# Designing a minibinder against a Bacteroidales flavodoxin-like protein

The target was a flavodoxin-like fold domain-containing protein from Bacteroidales.

Target sequence: METTKAYTGFKDKNGERIKHLIVLAHPDPKSLSVAYKDEIVQLTEDTNNEVVVRDLYNLGFHPVLSMQDFGALRKGEIPDDIKLEQDYIRCADLITFIYPIWWTGMPAIMKGYIDRVFSRGFAYEITGLGELKKLLEGKKIIILNNFGMPFEEYEKNGMLEAMKKTSDVGIFEFCGMQIEAHHFFGHIDASSKEERSAHVKMLSYLYEKFLPAH

Starting binder: MLTEKQIENLAKKEAAKTFKKALKKLPKGASKEAIDRLEQEIPGMFLPAYKKIMKEDEARNKKKK

Folding the sequences together gives this model.
């Protein structure tokens, strides 16, 4: 079924489903990040809600904000690949971002997604008086990060707080998005059945209030 | 032997206790932002509680065998 918008055809009062957008950035299909994505897709579908996955690595998403992008945007023209991602965000009721922490931040492809997709006029605006308008107010988001460094070390040295200030405050809340949870999962034995079960139950607990059964 | 649902419910109770203790440690007059940040961390309180309860149940059941 071809659609010009994700989730088109669902606009009556009865049968409204949650439109869940998952933006994933991990190069390894065997990673815990991908396993989390698979489980969250299953949770969304089990409740008869809609899910769309934007797997940035598999899509080959181009992460470099170029002078061509600037030129188009100045003319009020939105490059097709950016417009497509903006349409998914615009339609979504819930957005889950899944990415590893590399060098205390987003991997390049996820940061490139932010740089290109969260454009002025879509995600934020500056008024003629220099005031910030937050154009993504009301968007509920969940942020899931994995990293290899011990979580306790980052917590003790203030690095975890610094990372949240740059992403949560400086990007998502700057645009008006409402962060419902931000969960970090470091030092995980993903091969353990007990570990996987615990993480599955945690995800079920986290999403139960956002994915009502239909 | 505890069911998965029983372990889950116990983990929810433990996470609520952990959150309540953490909330009491905030300075008096803590901002709504500070409370919201703490609420965003609740999944990280559930996970270790779930793992601990599961391991303790396994240990009890092995001693019965």
């Amino acid at each position: 079924m071809e659609t010009t918008k994700a989730y088109t055809g669902f606009k009556d009062k009865n049968g409204e489903r949650i439109k869940h957008l998952i933006v994933l950035a991990h190069p390894d299909p065997k990673s815990l990040s991908v396993a989390y994505k698979d489980e969250i897709v299953q949770l969304t579908e089990d409740t008869n809600n809609e899910v769309v996955v934007r797997d940035l690595y598999n899509l080959g998403f181009h992460p470099v904000l170029s002078m061509q992008d600037f030129g188009a945007l100045r003319k009020g023209e939105i490059p097709d690949d950016i417009k497509l991602e903006q349409d998914y965000i615009r339609c979504a009721d819930l957005i889950t971002f899944i990415y590893p922490i590399w060098w205390t931040g987003m991997p390049a492809i996820m940061k490139g997604y932010i740089d290109r997709v969260f454009s002025r006029g879509f995600a934020y605006e500056i008024t003629g008086l220099g005031e910030l308008k937050k154009l993504l107010e009301g968007k509920k988001i969940i942020i899931l990060n994995n990293f290899g460094m011990p979580f306790e070390e980052y917590e003790k040295n203030g690095m975890l707080e610094a990372m949240k200030k740059t992403s949560d405050v400086g990007i998502f809340e700057f645009c008006g998005m409402q962060i419902e949870a931000h969960h970090f999962f470091g030092h995980i034995d993903a091969s353990s059945k007990e570990e996987r079960s615990a993480h599955v139950k945690m995800l079920s607990y986290l999403y139960e209030k956002f994915l009502p059964a239909h | 032997m505890l069911t998965e649902k029983q372990i889950e419910n116990l983990a929810k109770k433990e996470a609520a206790k952990t959150f309540k203790k953490a909330l009491k440690k905030l300075p008096k007059g803590a901002s709504k932002e500070a409370i919201d940040r703490l609420e965003q961390e609740i999944p990280g309180m559930f996970l270790p509680a779930y793992k601990k309860i599961m391991k303790e149940d396994e240990a009890r059941n092995k001693k019965k065998k």

All structures and outcomes here were computed, and none was checked by experiment.

## Along the binder's second helix

Round 1 made the replacements E33Q+I42L+P48A. In the starting binder, E33 sat near the target's like-charged E173, I42 rested on target Y205, and P48 had no lasting contact. Predicted binding was much stronger, and all three were carried forward. Q33 only grazed target V169 and E173, L42 brushed Y205, and A48 stayed clear. Elsewhere, binder E8 took over the salt bridge to target K201 from E4, which hydrogen-bonded to target S197, and binder P43 reached target A181. Relieving charge repulsion and removing a proline from the helix may both have helped, but neither was tested alone.

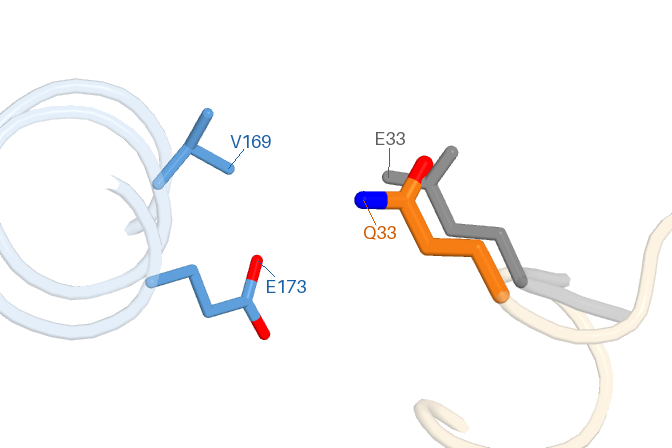
E33Q, with the old side chain in gray, the new one in orange, and target V169 and E173 in blue. Each close-up shows one of several predicted models, with close polar atoms joined by dashes; a bond that most other predictions lack is treated as absent in the text.

Round 2 tried L42Q, where the leucine lightly touched target Y205. The replacement was predicted to be harmless but no improvement, so L42 stayed. Glutamine made the same glancing contact, suggesting that this position did not need a hydrophobic side chain.

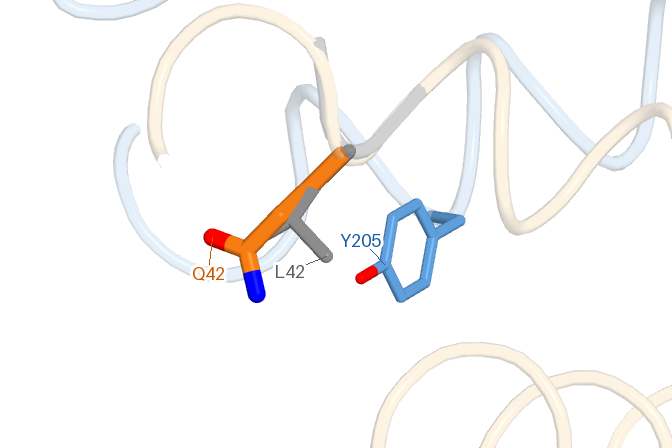
L42Q beside target Y205.

Round 3 replaced the same leucine at the edge of target Y205 with methionine, L42M. The calculation had no real preference, and L42 was again retained. Methionine also just brushed the ring, so probably none of the three side chains buried enough surface to matter.

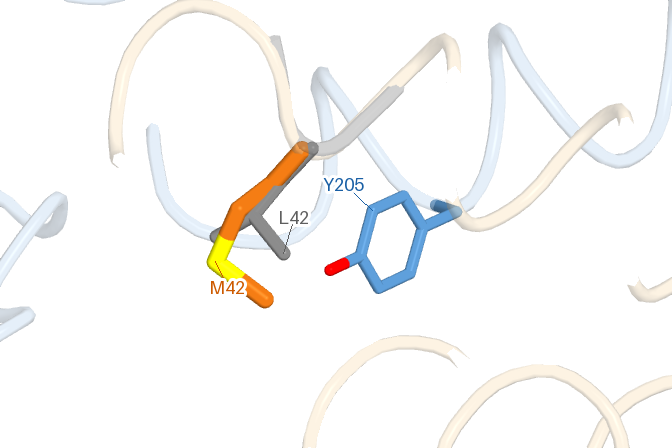
L42M beside target Y205.

## The target's strand and neighboring helix

Round 4 tested Q40M. Binder Q40 lay against target I179 and A181, hydrogen-bonded to the backbone of I179, and paired its own backbone with that of target H182. Predicted binding was weaker, and Q40 was kept. Methionine preserved the packing but lost both hydrogen bonds, suggesting that a side chain of similar length could not stand in for the amide.

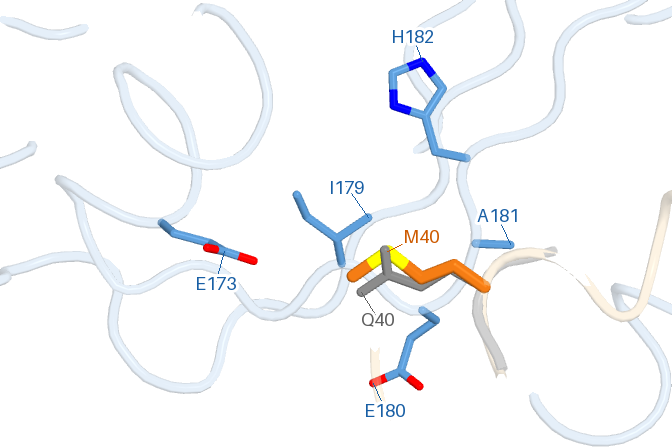
Q40M with target I179, A181 and H182.

Round 5 combined R37G+E39P+L47F. R37 formed a salt bridge with target E173, E39 skimmed target E180, and L47 nestled against A198, H199 and M202 on the target's helix. The calculation strongly disfavored the set, which was dropped. F47 additionally reached target I188 and E195, but the R37 salt bridge vanished, as did the polar links from binder E4 and E8 to target S197 and K201. Glycine and proline both tend to destabilize helices, so the phenylalanine was not necessarily at fault.

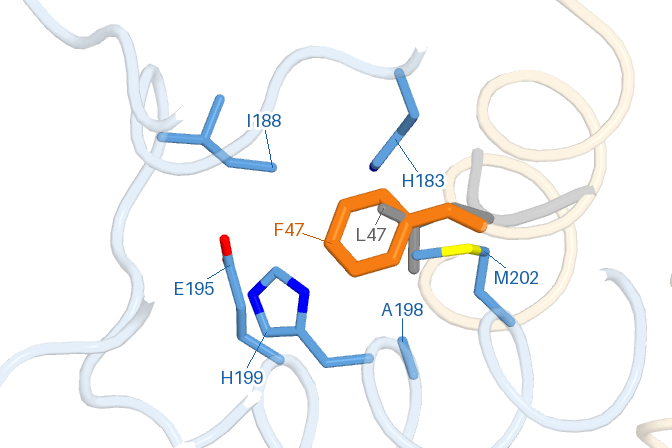
L47F among target I188, E195, A198, H199 and M202.

Round 6, F46W, enlarged a ring that lay across target K201, M202 and Y205. It underperformed the best design so far in silico. Tryptophan touched the same residues, while binder K51 lost its packing on target A198, binder M54 left target E194, and binder E4 traded its hydrogen bond to target S197 for a salt bridge to K201. The bulkier ring may have nudged the helices out of place.

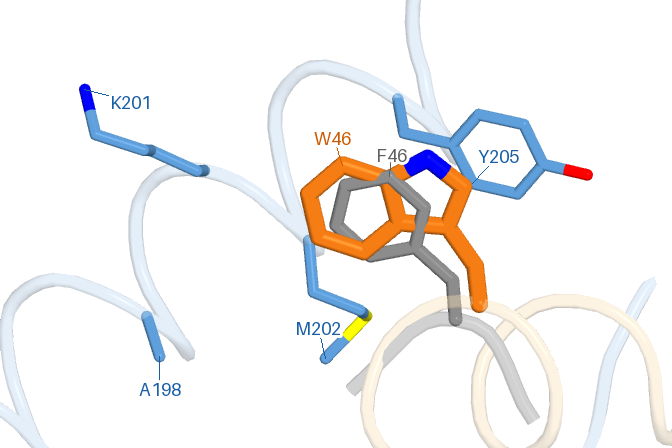
F46W against target K201, M202 and Y205.

Round 7 introduced Q40I+Y50N+K51Q. Q40 held the target's backbone at I179 and H182, Y50 covered target A198 and K201, and K51 also leaned on A198. Together they were predicted to be very harmful. The binder could no longer be placed reliably, leaving no contacts to interpret. Losing the amide at one site and the aromatic ring at another plausibly loosened two anchors at once.

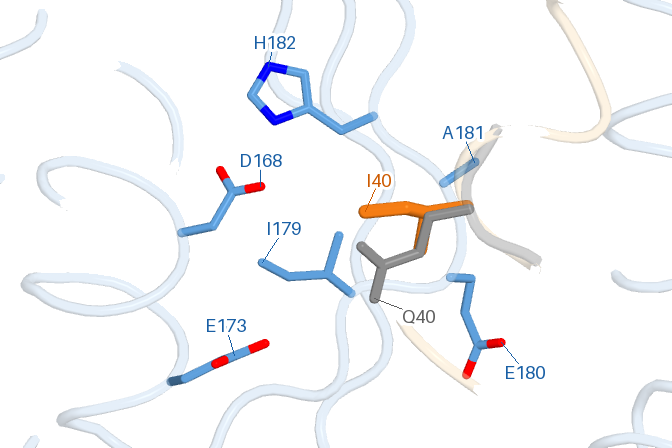
Q40I near target I179, A181 and H182.

## The margins of the interface

Round 8 made A22L+Q33E+A48P. Neither A22, in the binder's first helix, nor A48 touched the target consistently, and Q33 grazed target V169 and E173. Predicted binding was far weaker, and no dependable binding mode emerged. Restoring the acid and the proline may have undone the gains of round 1. However, the starting design had docked with both, so the larger residue at position 22 might also have disturbed the binder's fold.

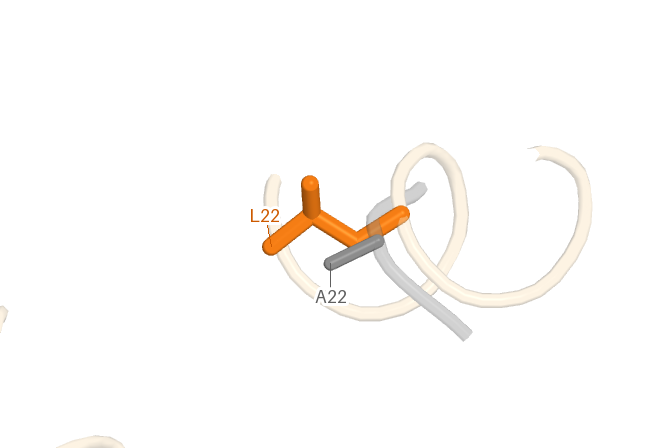
A22L laid onto the earlier design's pose, with no target residue close enough to draw.

## The hydrophobic patch and the strand

Round 9 swapped one isomer for another with L47I, where leucine contacted target A198, H199 and M202. This was expected to hurt, and L47 remained. Isoleucine had the same partners, so the contacts did not explain the result. Its branch close to the backbone may have suited the helix or the pocket less well.

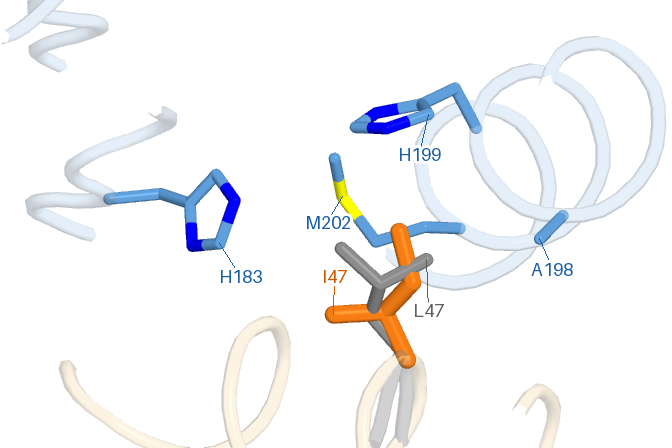
L47I against target A198, H199 and M202.

Round 10 applied Q40V to the glutamine that packed on target I179 and A181 and bonded to the target's backbone. The variant underperformed badly in silico. Valine kept the packing and the backbone pairing with target H182, but lost the hydrogen bond to I179. New contacts from binder L47 and K51 to target I188, and from binder K55 to target E195, did not compensate. Methionine had lost the same bond, pointing to the amide as the important feature; valine's poor helix propensity may have added to the cost.

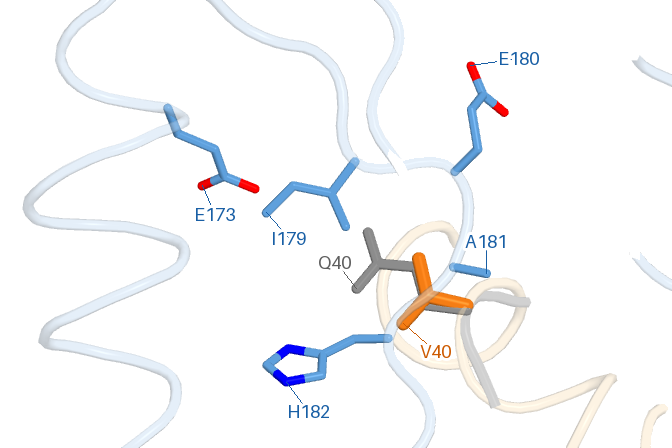
Q40V with target I179, A181 and H182.

Round 11 tested E8Y+F46D+L47V. E8 was salt-bridged to target K201, while F46 and L47 covered the target's helix around M202. The combination was heavily disfavored by the calculation, which found no trustworthy arrangement of the complex. A charge in place of the ring, a shortened neighbor and a lost salt bridge could each have contributed.

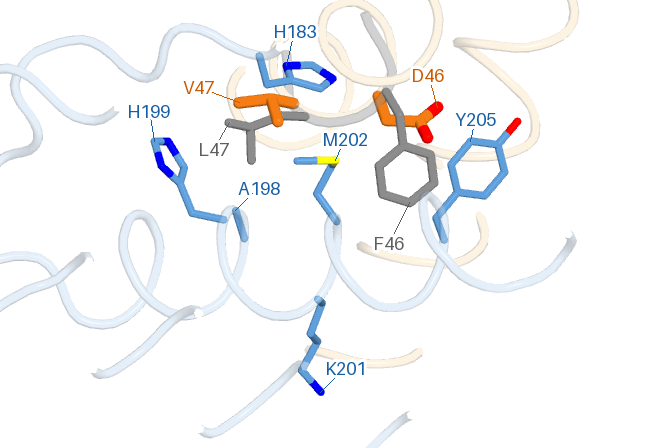
L47V and F46D with target A198, H199, K201, M202 and Y205.

Round 12 brought E4L+G44L+L47I. E4 hydrogen-bonded to target S197 and lay against K201, G44 just reached target H183, and L47 sat on target A198, H199 and M202. These replacements were expected to hurt greatly. The binder's position became uncertain. L47I had already been unfavorable alone, and leucine may not have fitted in the space left by glycine, though that effect could not be separated from the loss of E4.

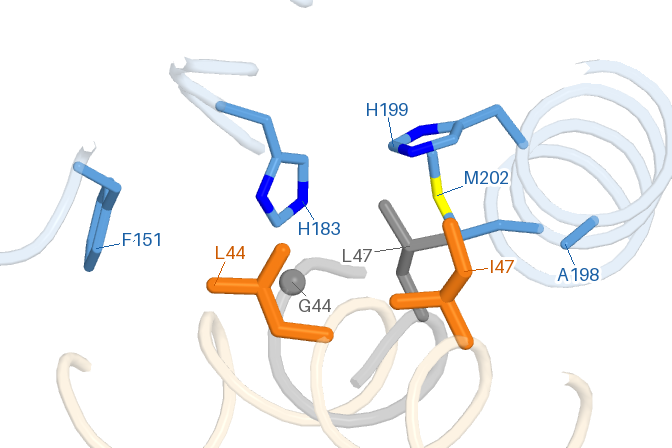
L47I and G44L near target F151, H183, A198, H199 and M202.

## Beside the target's loop

Round 13 reversed a charge with D36R, at a second-helix position that had no stable contact with the target. It outperformed the best design so far in silico and was carried forward. R36 made only light contact with Q178 in a target loop, and the salt bridge to target K201 passed from binder E8 back to E4. So faint a contact hardly explained the gain. A positive charge may simply have suited a region containing the target's acidic E173 and E180.

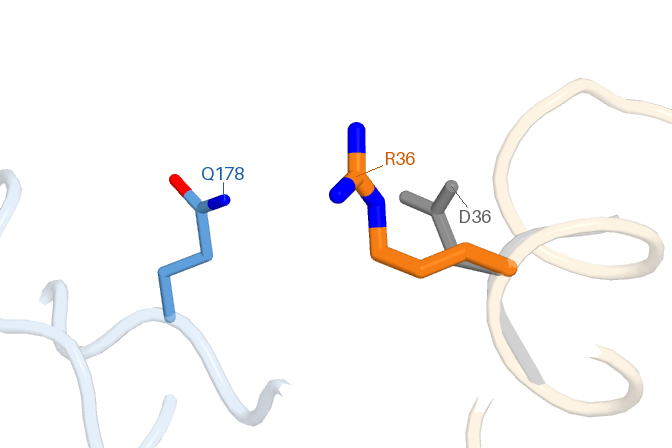
D36R beside target Q178.

## The rings facing the target's helix

Round 14 tried F46I in the design now carrying R36, replacing the ring that spanned target K201, M202 and Y205. Predicted binding was much weaker, with no convincing placement of the binder. Taken with F46W, this suggested that hydrophobicity was not enough, and that the site suited a flat ring of phenylalanine's size.

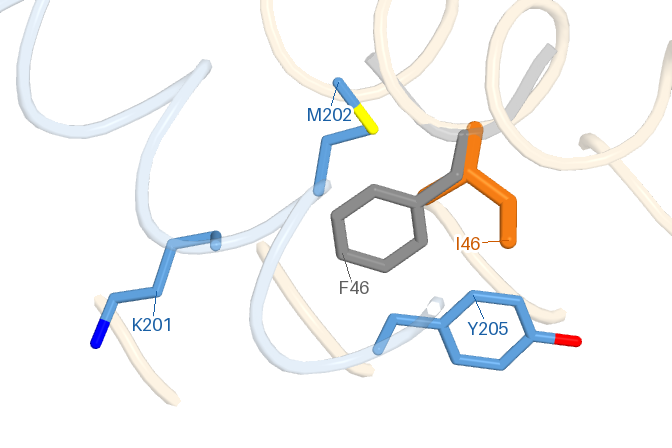
F46I against target K201, M202 and Y205.

Round 15 made P43L, where proline was tucked against target A181, H183, M202 and L206. The replacement was predicted to be very harmful. Leucine kept all those partners except A181. However, binder Q40 lost its packing on target I179 and its backbone bond with H182, and binder E41 lost its salt bridge to target K164. Although proline often strains a helix, its compact ring here probably let the binder sit close to the target's strand.

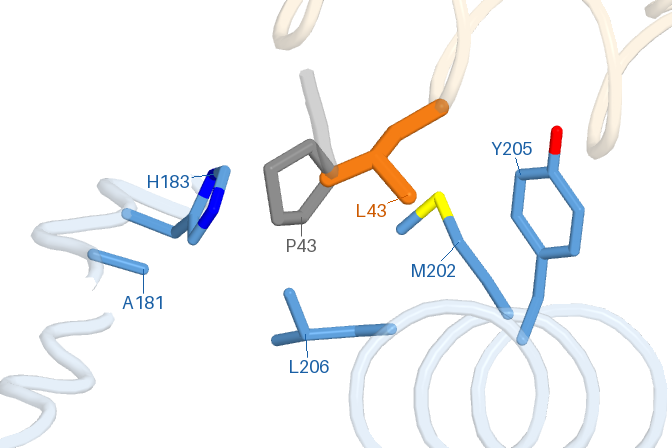
P43L among target A181, H183, M202 and L206.

Round 16 tested Y50A, at the tyrosine lying over target A198 and K201. The calculation disfavored it by a wide margin, and Y50 stayed. Alanine scarcely reached A198. Binder I7 and M54 picked up contacts with target K201 and A198, respectively, while binder Q33 lost a hydrogen bond it had by then formed with target E173. The binder may have tilted toward the gap left by the ring.

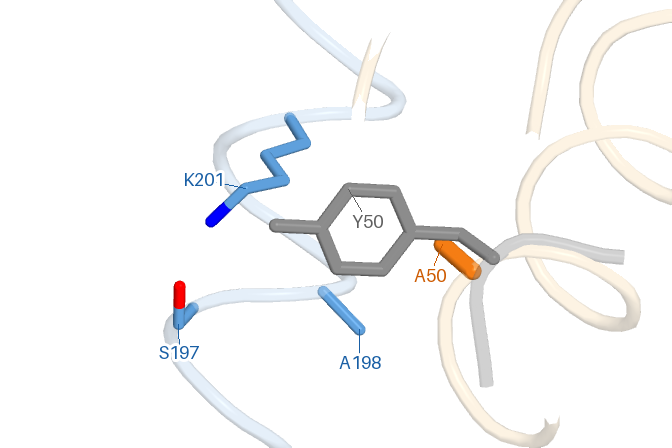
Y50A with target S197, A198 and K201.

## The interface as a whole

The best design overall carried E33Q+D36R+I42L+P48A. Its modelled interface was confident, and its predicted binding was far stronger than that of the starting binder.

Final binder: MLTEKQIENLAKKEAAKTFKKALKKLPKGASKQAIRRLEQELPGMFLAAYKKIMKEDEARNKKKK

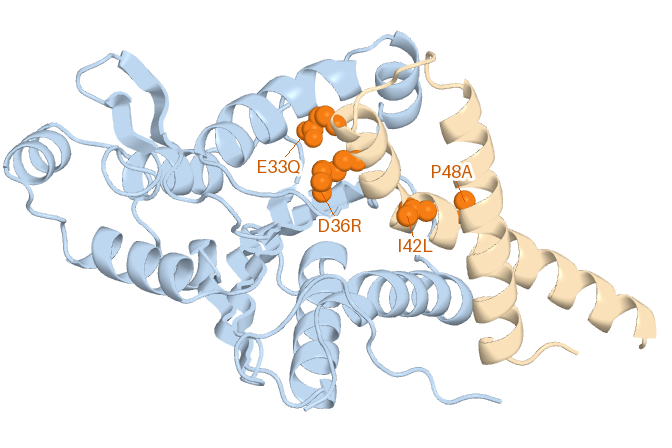
The whole final complex, with the target in pale blue, the binder in pale orange, and side chains that differ from the start as orange spheres.

The predictions favored a closely fitted core on the binder's second helix: compact P43 between the target's strand and helix, the phenyl ring of F46 across target K201, M202 and Y205, leucine at 47 against target A198, H199 and M202, and the large ring of Y50 over target A198 and K201. Beside this core they favored glutamine at 40, apparently for its hydrogen bond to the backbone of target I179.

The predicted gains came from the periphery. Neutral Q33 and positive R36 replaced acids near an acidic part of the target, and alanine replaced a non-contacting proline at 48, although only D36R was tested alone. Binder position 42 accepted leucine, glutamine or methionine about equally. The calculations argued against resizing or rebranching the core side chains, against making position 40 hydrophobic and, less certainly, against adding glycine or proline to the second helix.